# Design review: an antibody Fv against a Tumebacillus sigma factor region 4 protein

The target is the RNA polymerase sigma factor 70 region 4 type 2 domain-containing protein from Tumebacillus.

Target sequence: MGMVKRDIDKGRRMADVFDYGSTAALKTALRSLHKLRLSAEQGCPTAQAILIDLKTALGEYKSDEVLGRVVVTDRQKEAIVLHLIDDRSLQETAQLLGVDPTAISHRVASGLKRMMHFLQTGRAA

Starting Fv, numbered sequentially along each chain: VH: EVQLVESGGGLVQPGGSLRLSCAASGFTISSYFIHWVRQAPGKGLEWVARIKPDAGLTNYADSVKGRFTISADTSKNTAYLQMNSLRAEDTAVYYCARGSDKSLFYGMDYWGQGTLVTVSS VL: DIQMTQSPSSLSASVGDRVTITCRASQDFIWGLAWYQQKPGKAPKLLIYSVDKLESGVPSRFSGSGSGTDFTLTISSLQPEDFATYYCQQLVSLPLTFGQGTKVEIK

Structure prediction before any mutation:
Amino acid sequence: MGMVKRDIDKGRRMADVFDYGSTAALKTALRSLHKLRLSAEQGCPTAQAILIDLKTALGEYKSDEVLGRVVVTDRQKEAIVLHLIDDRSLQETAQLLGVDPTAISHRVASGLKRMMHFLQTGRAA
Amino acid sequence: EVQLVESGGGLVQPGGSLRLSCAASGFTISSYFIHWVRQAPGKGLEWVARIKPDAGLTNYADSVKGRFTISADTSKNTAYLQMNSLRAEDTAVYYCARGSDKSLFYGMDYWGQGTLVTVSS
Amino acid sequence: DIQMTQSPSSLSASVGDRVTITCRASQDFIWGLAWYQQKPGKAPKLLIYSVDKLESGVPSRFSGSGSGTDFTLTISSLQPEDFATYYCQQLVSLPLTFGQGTKVEIK
């Protein structure tokens, strides 16, 4: 499976389900990622497309090698994955990573901003 | 080259104490997690404790909490595991291992060769 | 605590065989899983981190996959030097638990 797209399409069917134009919508998509993964396994094309976009923005689909630039840093990625995707509390995430909970909040916010930029433009910030 | 060397293992009676050392070379331990992982004879791996020296962060497995203390001396580039109130079930090879300073998801990339601790009468 | 259950506990296979080892987690997670190889009398060696990333110097016949609760280590063509015990480890919740291990024996 290759990359689906670099830019957000104006006629976007995927935006009907999840609007990448806001941090709240991106958070919701990330918190639903395990549910989207299961739907994609069952053949849902919308879930498959959303999942590819999110994984590409996070760098899991090896997009960092293809793009030549990192969309999110390793520290931003692990904060987003642990806190938003894997549903660990800010306190648990902070304890696991050896940082203050405020740092986790900042890494998540900063990483979401970089992901949103990439999903809207197809370019790393 | 990155190396970790454990020392301080030996034979000790139940209720006794022992201090293990993990001497690191080829990197500075300050910003890394240093872990202790043990393996009882013929058994699997069990995570014991970790320290991140620059954060002052320590964590322990429940089986050793209150009995074991992990520490580091960054001037000697060495981590330590103080083991008190030792029990027969603490008998194992004790490994120290390095976690990445980049991301937790990188796992434990370098391991020492281990030091044997035997707790018996 | 997240419990990691490996299967099988042991297996025998011939040189050239495709070998699959599975690891099941008691809770969902996406990336915080590593695989280690341990040969008799030696320390463990990191093979795969972040589910599917090959550690430097590890042969390409090793691969990892999975997400959620089910994770897999695959050796595409078993070699004599792959005789070892393999462990998975979760890195998403303290304590950082290992699976119980899978012993691979060459026929």

All structures and outcomes here are computed predictions of the binding interface, not measurements.

## 1. Heavy-chain Arg50→Ile

Arg50 in CDR-H2 hydrogen-bonds to the backbone of target Gln95 and Leu96. With isoleucine there, predicted affinity falls sharply, and the starting design remains the incumbent. The mutant cannot be placed reliably on the target, probably because a short hydrocarbon side chain has no donor for those backbone carbonyls.

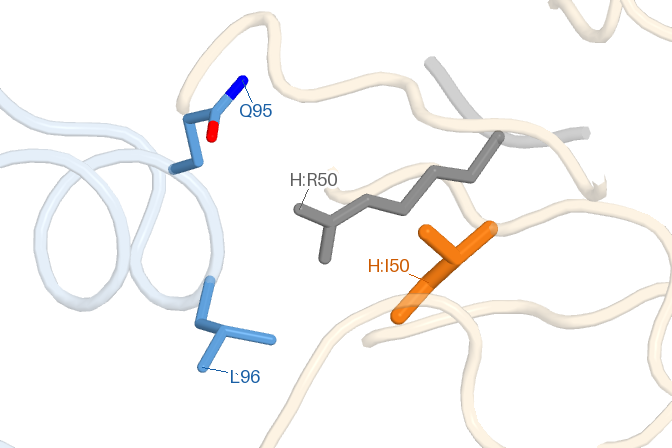
Heavy-chain Arg50→Ile, with the old side chain in gray, the new one in orange, and target Gln95 and Leu96 in blue. In every panel, a dashed line is a polar contact in that particular model; some don't hold up in repeat predictions, and the text doesn't count them.

## 2. Heavy-chain Asp101→Glu

Asp101 in CDR-H3 makes a backbone hydrogen bond to target Arg75. Lengthening the acid leaves predicted binding essentially unchanged, and the incumbent stays. The bond persists, and light-chain Trp31 gains contact with target Lys55. Either acid seems to suit this basic neighbor.

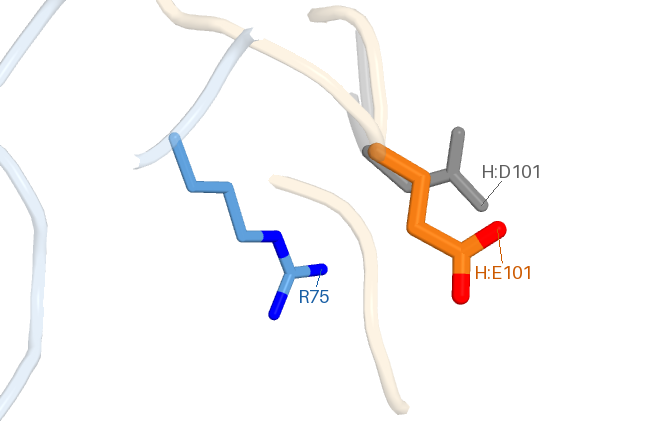
Heavy-chain Asp101→Glu beside target Arg75.

## 3. Heavy-chain Leu104→Gly

Leu104 in CDR-H3 rests against target Leu96 and Leu97, while its backbone hydrogen-bonds to target Glu78. The glycine mutant is predicted to bind far more weakly and is dropped. No dependable binding geometry emerges. Removing the side chain likely empties a hydrophobic contact and loosens the loop.

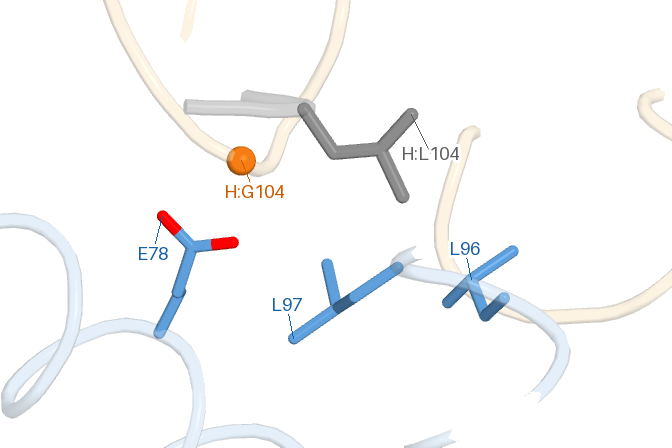
Heavy-chain Leu104→Gly with target Glu78, Leu96 and Leu97.

## 4. Light-chain Ile30→Glu

Ile30 in CDR-L1 touches target Leu33 and Ile85 and makes a backbone hydrogen bond to target Asp86. Predicted affinity holds about level with glutamate, so isoleucine stays. Glu30 preserves these contacts and adds a salt bridge to target Arg37, which may only repay the cost of putting a charge against hydrophobic residues.

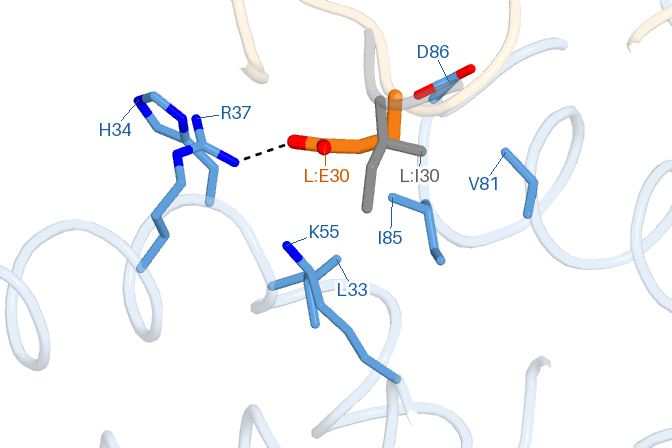
Light-chain Ile30→Glu among target residues including Leu33, Arg37, Ile85 and Asp86.

## 5. Heavy-chain Arg50→Trp

Tryptophan replaces the CDR-H2 arginine that bonds to the target backbone at Gln95 and Leu96. The change is expected to hurt badly and is not kept. The model settles on no trustworthy complex. Since isoleucine also fares poorly, the position appears to need arginine's reach and hydrogen-bond donors, for which bulk is no substitute.

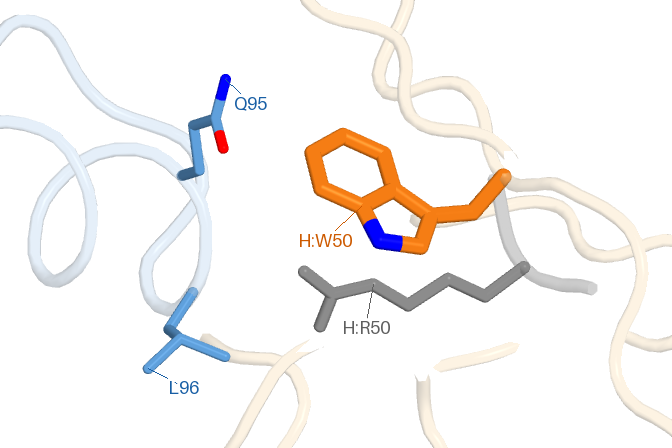
Heavy-chain Arg50→Trp near target Gln95 and Leu96.

## 6. Heavy-chain Ser103→Asn

Ser103 in CDR-H3 hydrogen-bonds to target Glu78. With asparagine, predicted binding is about the same, and the incumbent stands. Asn103 bonds to target Asp74 instead and lies against both acids. Heavy-chain Lys102 gains a backbone bond to target Arg75, and light-chain Trp31 meets target Lys55. This looks like an even trade of polar partners.

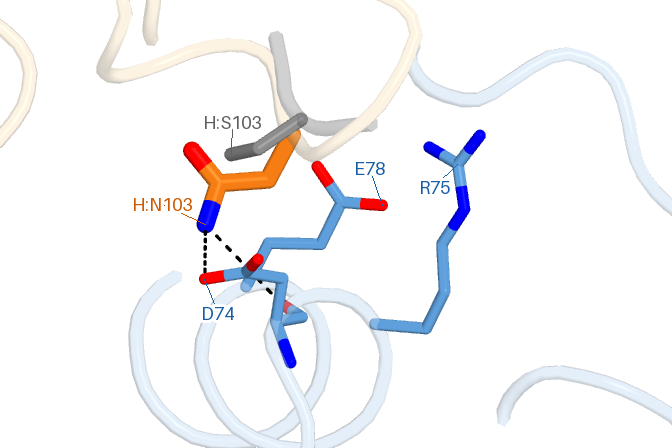
Heavy-chain Ser103→Asn with target Asp74, Arg75 and Glu78.

## 7. Heavy-chain Asp101→Trp

A large aromatic replaces the CDR-H3 aspartate whose backbone bonds to target Arg75. Predicted binding is reduced, so aspartate remains. Trp101 only grazes Arg75 and the bond disappears, while heavy-chain Ser103 and Tyr106 now touch target Tyr61. Lost charge attraction, a displaced loop, or both could be responsible.

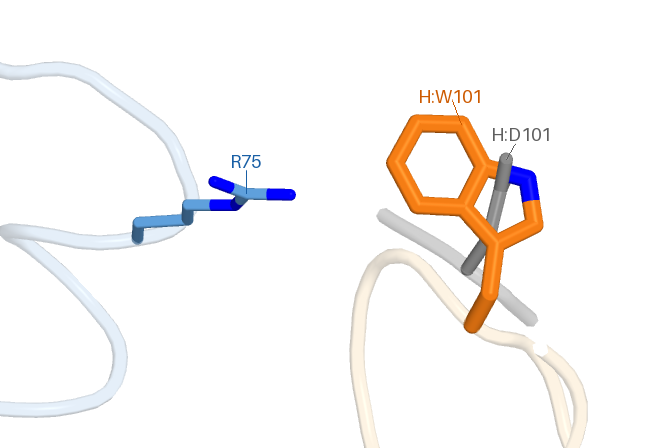
Heavy-chain Asp101→Trp beside target Arg75.

## 8. Light-chain Trp31→Tyr

Trp31 in CDR-L1 lies against target Leu58, Glu60, Lys77 and Val81, and hydrogen-bonds to that glutamate. The tyrosine mutant is predicted to bind more tightly and becomes the incumbent. Tyr31 still touches target Glu60, Lys77 and Val81, but this model shows neither the Leu58 contact nor the hydrogen bond. The contacts do not explain the gain, though a smaller ring may fit more easily.

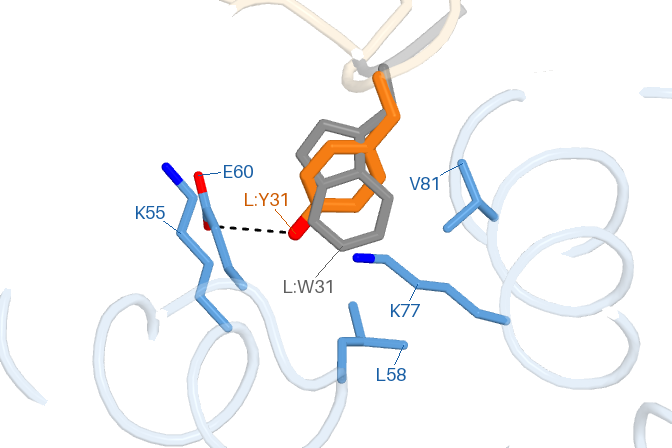
Light-chain Trp31→Tyr with target Lys55, Leu58, Glu60, Lys77 and Val81.

## 9. Heavy-chain Leu104→Ile

With light-chain Tyr31 in place, isoleucine replaces the CDR-H3 leucine that contacts target Glu78, Leu96 and Leu97. Predicted affinity rises, and the incumbent now carries both changes. Ile104 keeps the same partners, and heavy-chain Lys102 gains a backbone bond to target Arg75. That bond also appears in mutant 6 without benefit, so a better fit from the β-branched side chain is perhaps the likelier cause.

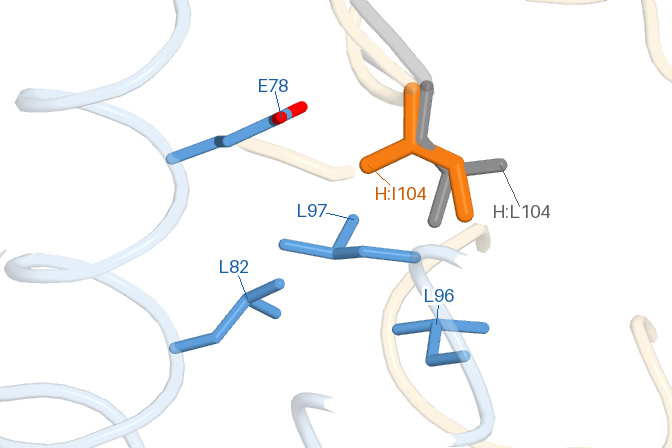
Heavy-chain Leu104→Ile with target Glu78, Leu82, Leu96 and Leu97.

## 10. Light-chain Tyr31→Arg

Tyr31 touches target Glu60, Lys77 and Val81, and in the current incumbent also hydrogen-bonds to Glu60. Arginine is expected to hurt, and tyrosine is retained. Arg31 forms a salt bridge with Glu60 and keeps Val81 but loses Lys77. Nearby, light-chain Asp52 and Lys53 disengage from target Glu60, and light-chain Ile30 reaches target Val81. An aromatic ring probably suits this partly hydrophobic, mixed-charge patch better than a cation does.

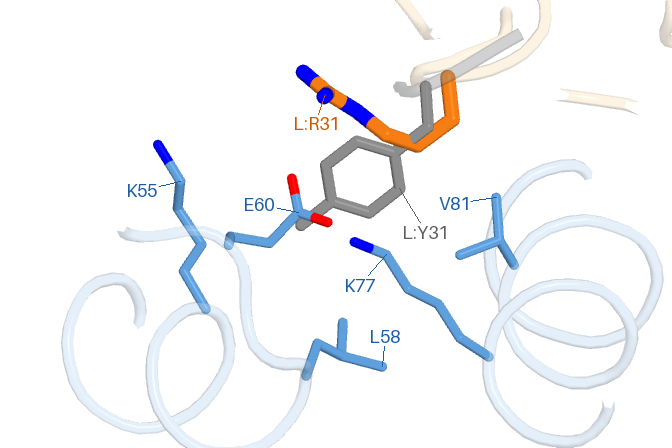
Light-chain Tyr31→Arg among target residues including Glu60, Lys77 and Val81.

## 11. Heavy-chain Asp101→Ile

This change puts a branched hydrophobe where the CDR-H3 backbone bonds to target Arg75. Predicted affinity falls, and the incumbent is kept. The bond survives, although light-chain Lys53 loses its own to the backbone of target Glu60. With glutamate tolerated and both hydrophobes disfavored, negative charge near Arg75 seems to matter.

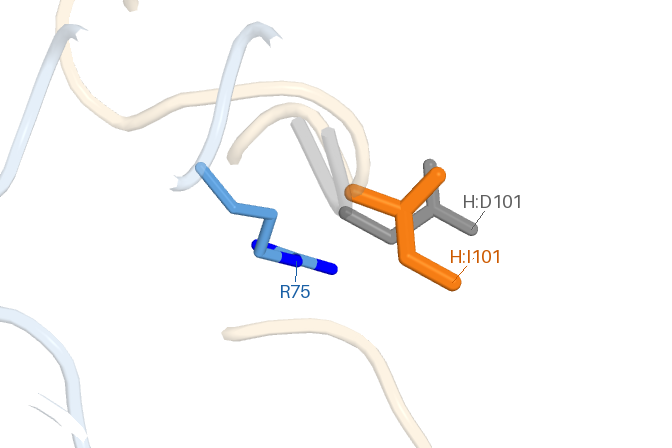
Heavy-chain Asp101→Ile next to target Arg75.

## 12. Heavy-chain Lys52→Val

Lys52 in CDR-H2 has no consistent partner on the target. Predicted binding is effectively unchanged by valine, which is not adopted. Val52 also makes no lasting contact, suggesting that the position contributes little.

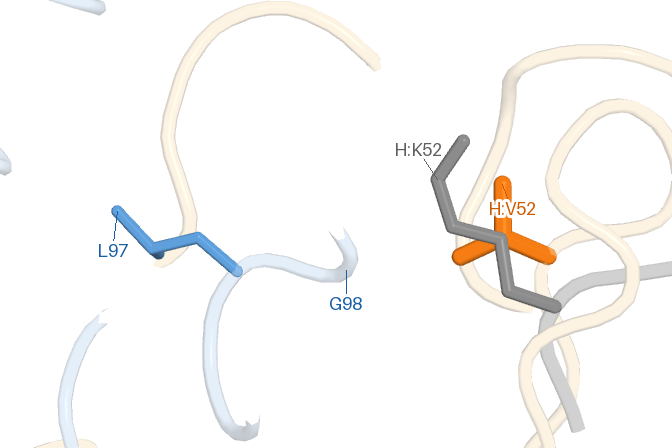
Heavy-chain Lys52→Val with target Leu97 and Gly98.

## 13. Light-chain Asp28→Lys

Asp28 in CDR-L1 touches target His34 and forms a salt bridge with target Arg37. Reversing the charge is expected to make little difference, and aspartate stays. Lys28 keeps the histidine contact but loses the bridge, which may be too exposed to solvent to be worth much.

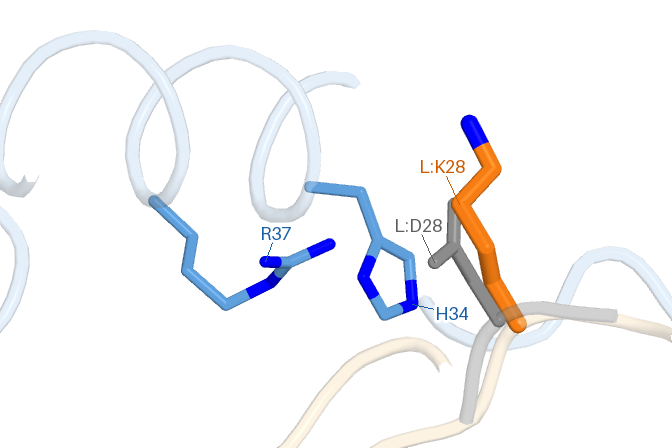
Light-chain Asp28→Lys near target His34 and Arg37.

## 14. Light-chain Phe29→Arg

Phe29 in CDR-L1 sits against target Asp86. With arginine, predicted binding is greatly reduced, and the mutant is discarded. Yet Arg29 forms a salt bridge with Asp86 and a hydrogen bond to target His34. Elsewhere, light-chain Gln27 and heavy-chain Lys102 lose their bonds to target Arg88 and Arg75, respectively, and heavy-chain Lys52 replaces heavy-chain Leu57 at target Gly98. Such distant shifts suggest that phenylalanine supports the loop's shape and, through it, the seating of the Fv.

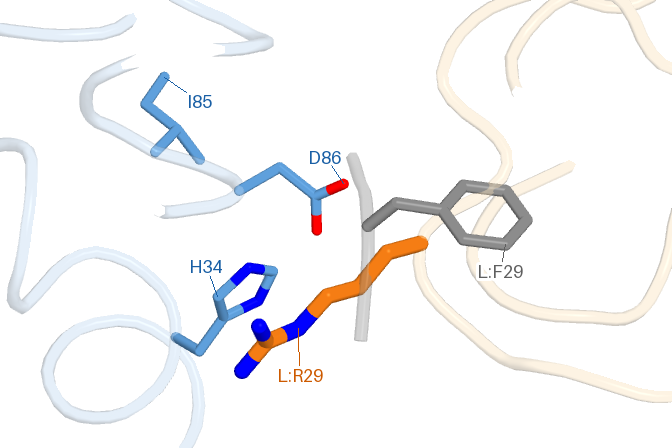
Light-chain Phe29→Arg with target His34, Ile85 and Asp86.

## 15. Light-chain Ile30→Asn

In the incumbent, Ile30 leans on target Ile85 and bonds through its backbone to target Asp86. The asparagine mutant is predicted to bind more weakly and is set aside. Asn30 keeps those contacts and adds hydrogen bonds to target Arg37 and Asp86. However, light-chain Gln27 lets go of target Arg88, and light-chain Asp28 of target His34 and Arg37. A short amide may cover this hydrophobic spot less well than isoleucine or the longer glutamate.

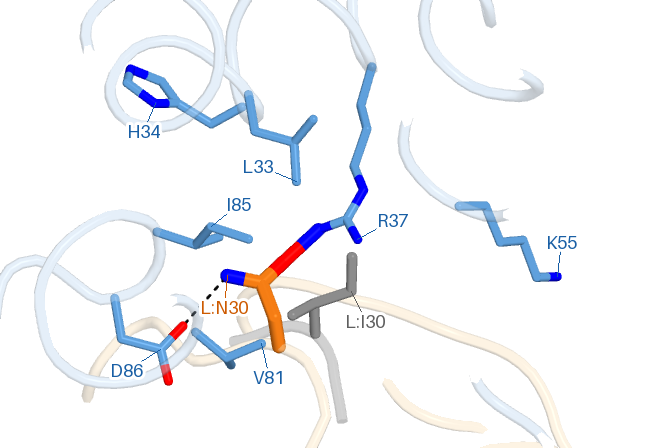
Light-chain Ile30→Asn among target residues including His34, Arg37, Ile85 and Asp86.

## 16. Heavy-chain Tyr106→Gly

Tyr106 in CDR-H3 only brushes target Asp74 in the incumbent. Removing the side chain leaves predicted affinity roughly where it is, and the change is not carried forward. Gly106 has no stable partner. Heavy-chain Ile104 gains packing against target Glu78, while heavy-chain Phe33, heavy-chain Lys102 and light-chain Lys53 lose their target contacts. The ring appears dispensable.

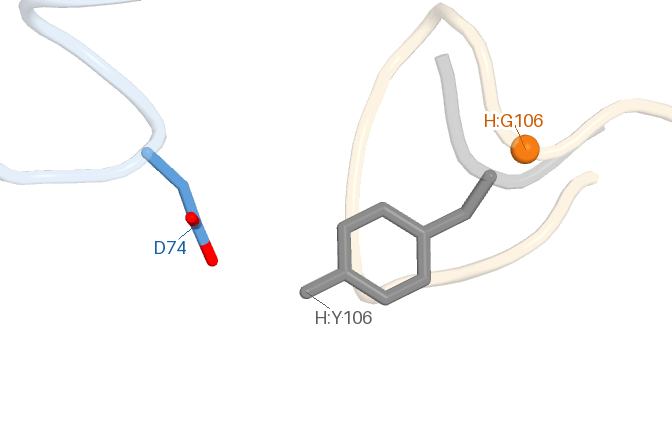
Heavy-chain Tyr106→Gly beside target Asp74.

## The final design and what the target wants

The best design carries light-chain Trp31→Tyr and heavy-chain Leu104→Ile, and is predicted to bind far more tightly than the starting Fv.

Final sequence: VH: EVQLVESGGGLVQPGGSLRLSCAASGFTISSYFIHWVRQAPGKGLEWVARIKPDAGLTNYADSVKGRFTISADTSKNTAYLQMNSLRAEDTAVYYCARGSDKSIFYGMDYWGQGTLVTVSS VL: DIQMTQSPSSLSASVGDRVTITCRASQDFIYGLAWYQQKPGKAPKLLIYSVDKLESGVPSRFSGSGSGTDFTLTISSLQPEDFATYYCQQLVSLPLTFGQGTKVEIK

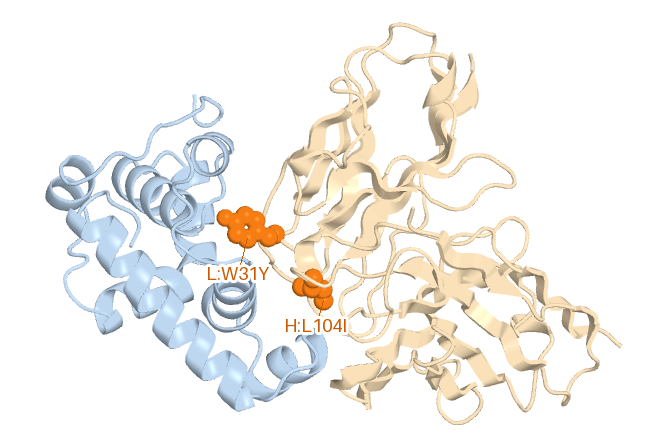
The final complex, with the target in pale blue, the Fv in pale orange, and light-chain Tyr31 and heavy-chain Ile104 as orange spheres.

On the heavy chain, the predictions favor arginine at 50, bonding to the backbone of target Gln95 and Leu96, and a branched hydrophobe at 104, preferably isoleucine, against target Leu96 and Leu97. They also favor an acid at 101, near target Arg75. Heavy-chain Phe105 covers target Glu78, Val81 and Leu82, but its importance is untested.

On the light chain, they favor tyrosine at 31, against target Glu60, Lys77 and Val81, and phenylalanine at 29, beside target Asp86. At 30, either isoleucine or glutamate serves against target Ile85. Light-chain 28 and heavy-chain 52, 103 and 106 each tolerate the one substitution tried.

The predictions argue against hydrophobes at heavy-chain 50 or 101, glycine at heavy-chain 104, arginine at light-chain 29 or 31, and asparagine at light-chain 30. No mutant that adds a salt bridge improves predicted binding. What the predictions favor instead is conservative reshaping of aromatic and aliphatic side chains that already meet the target.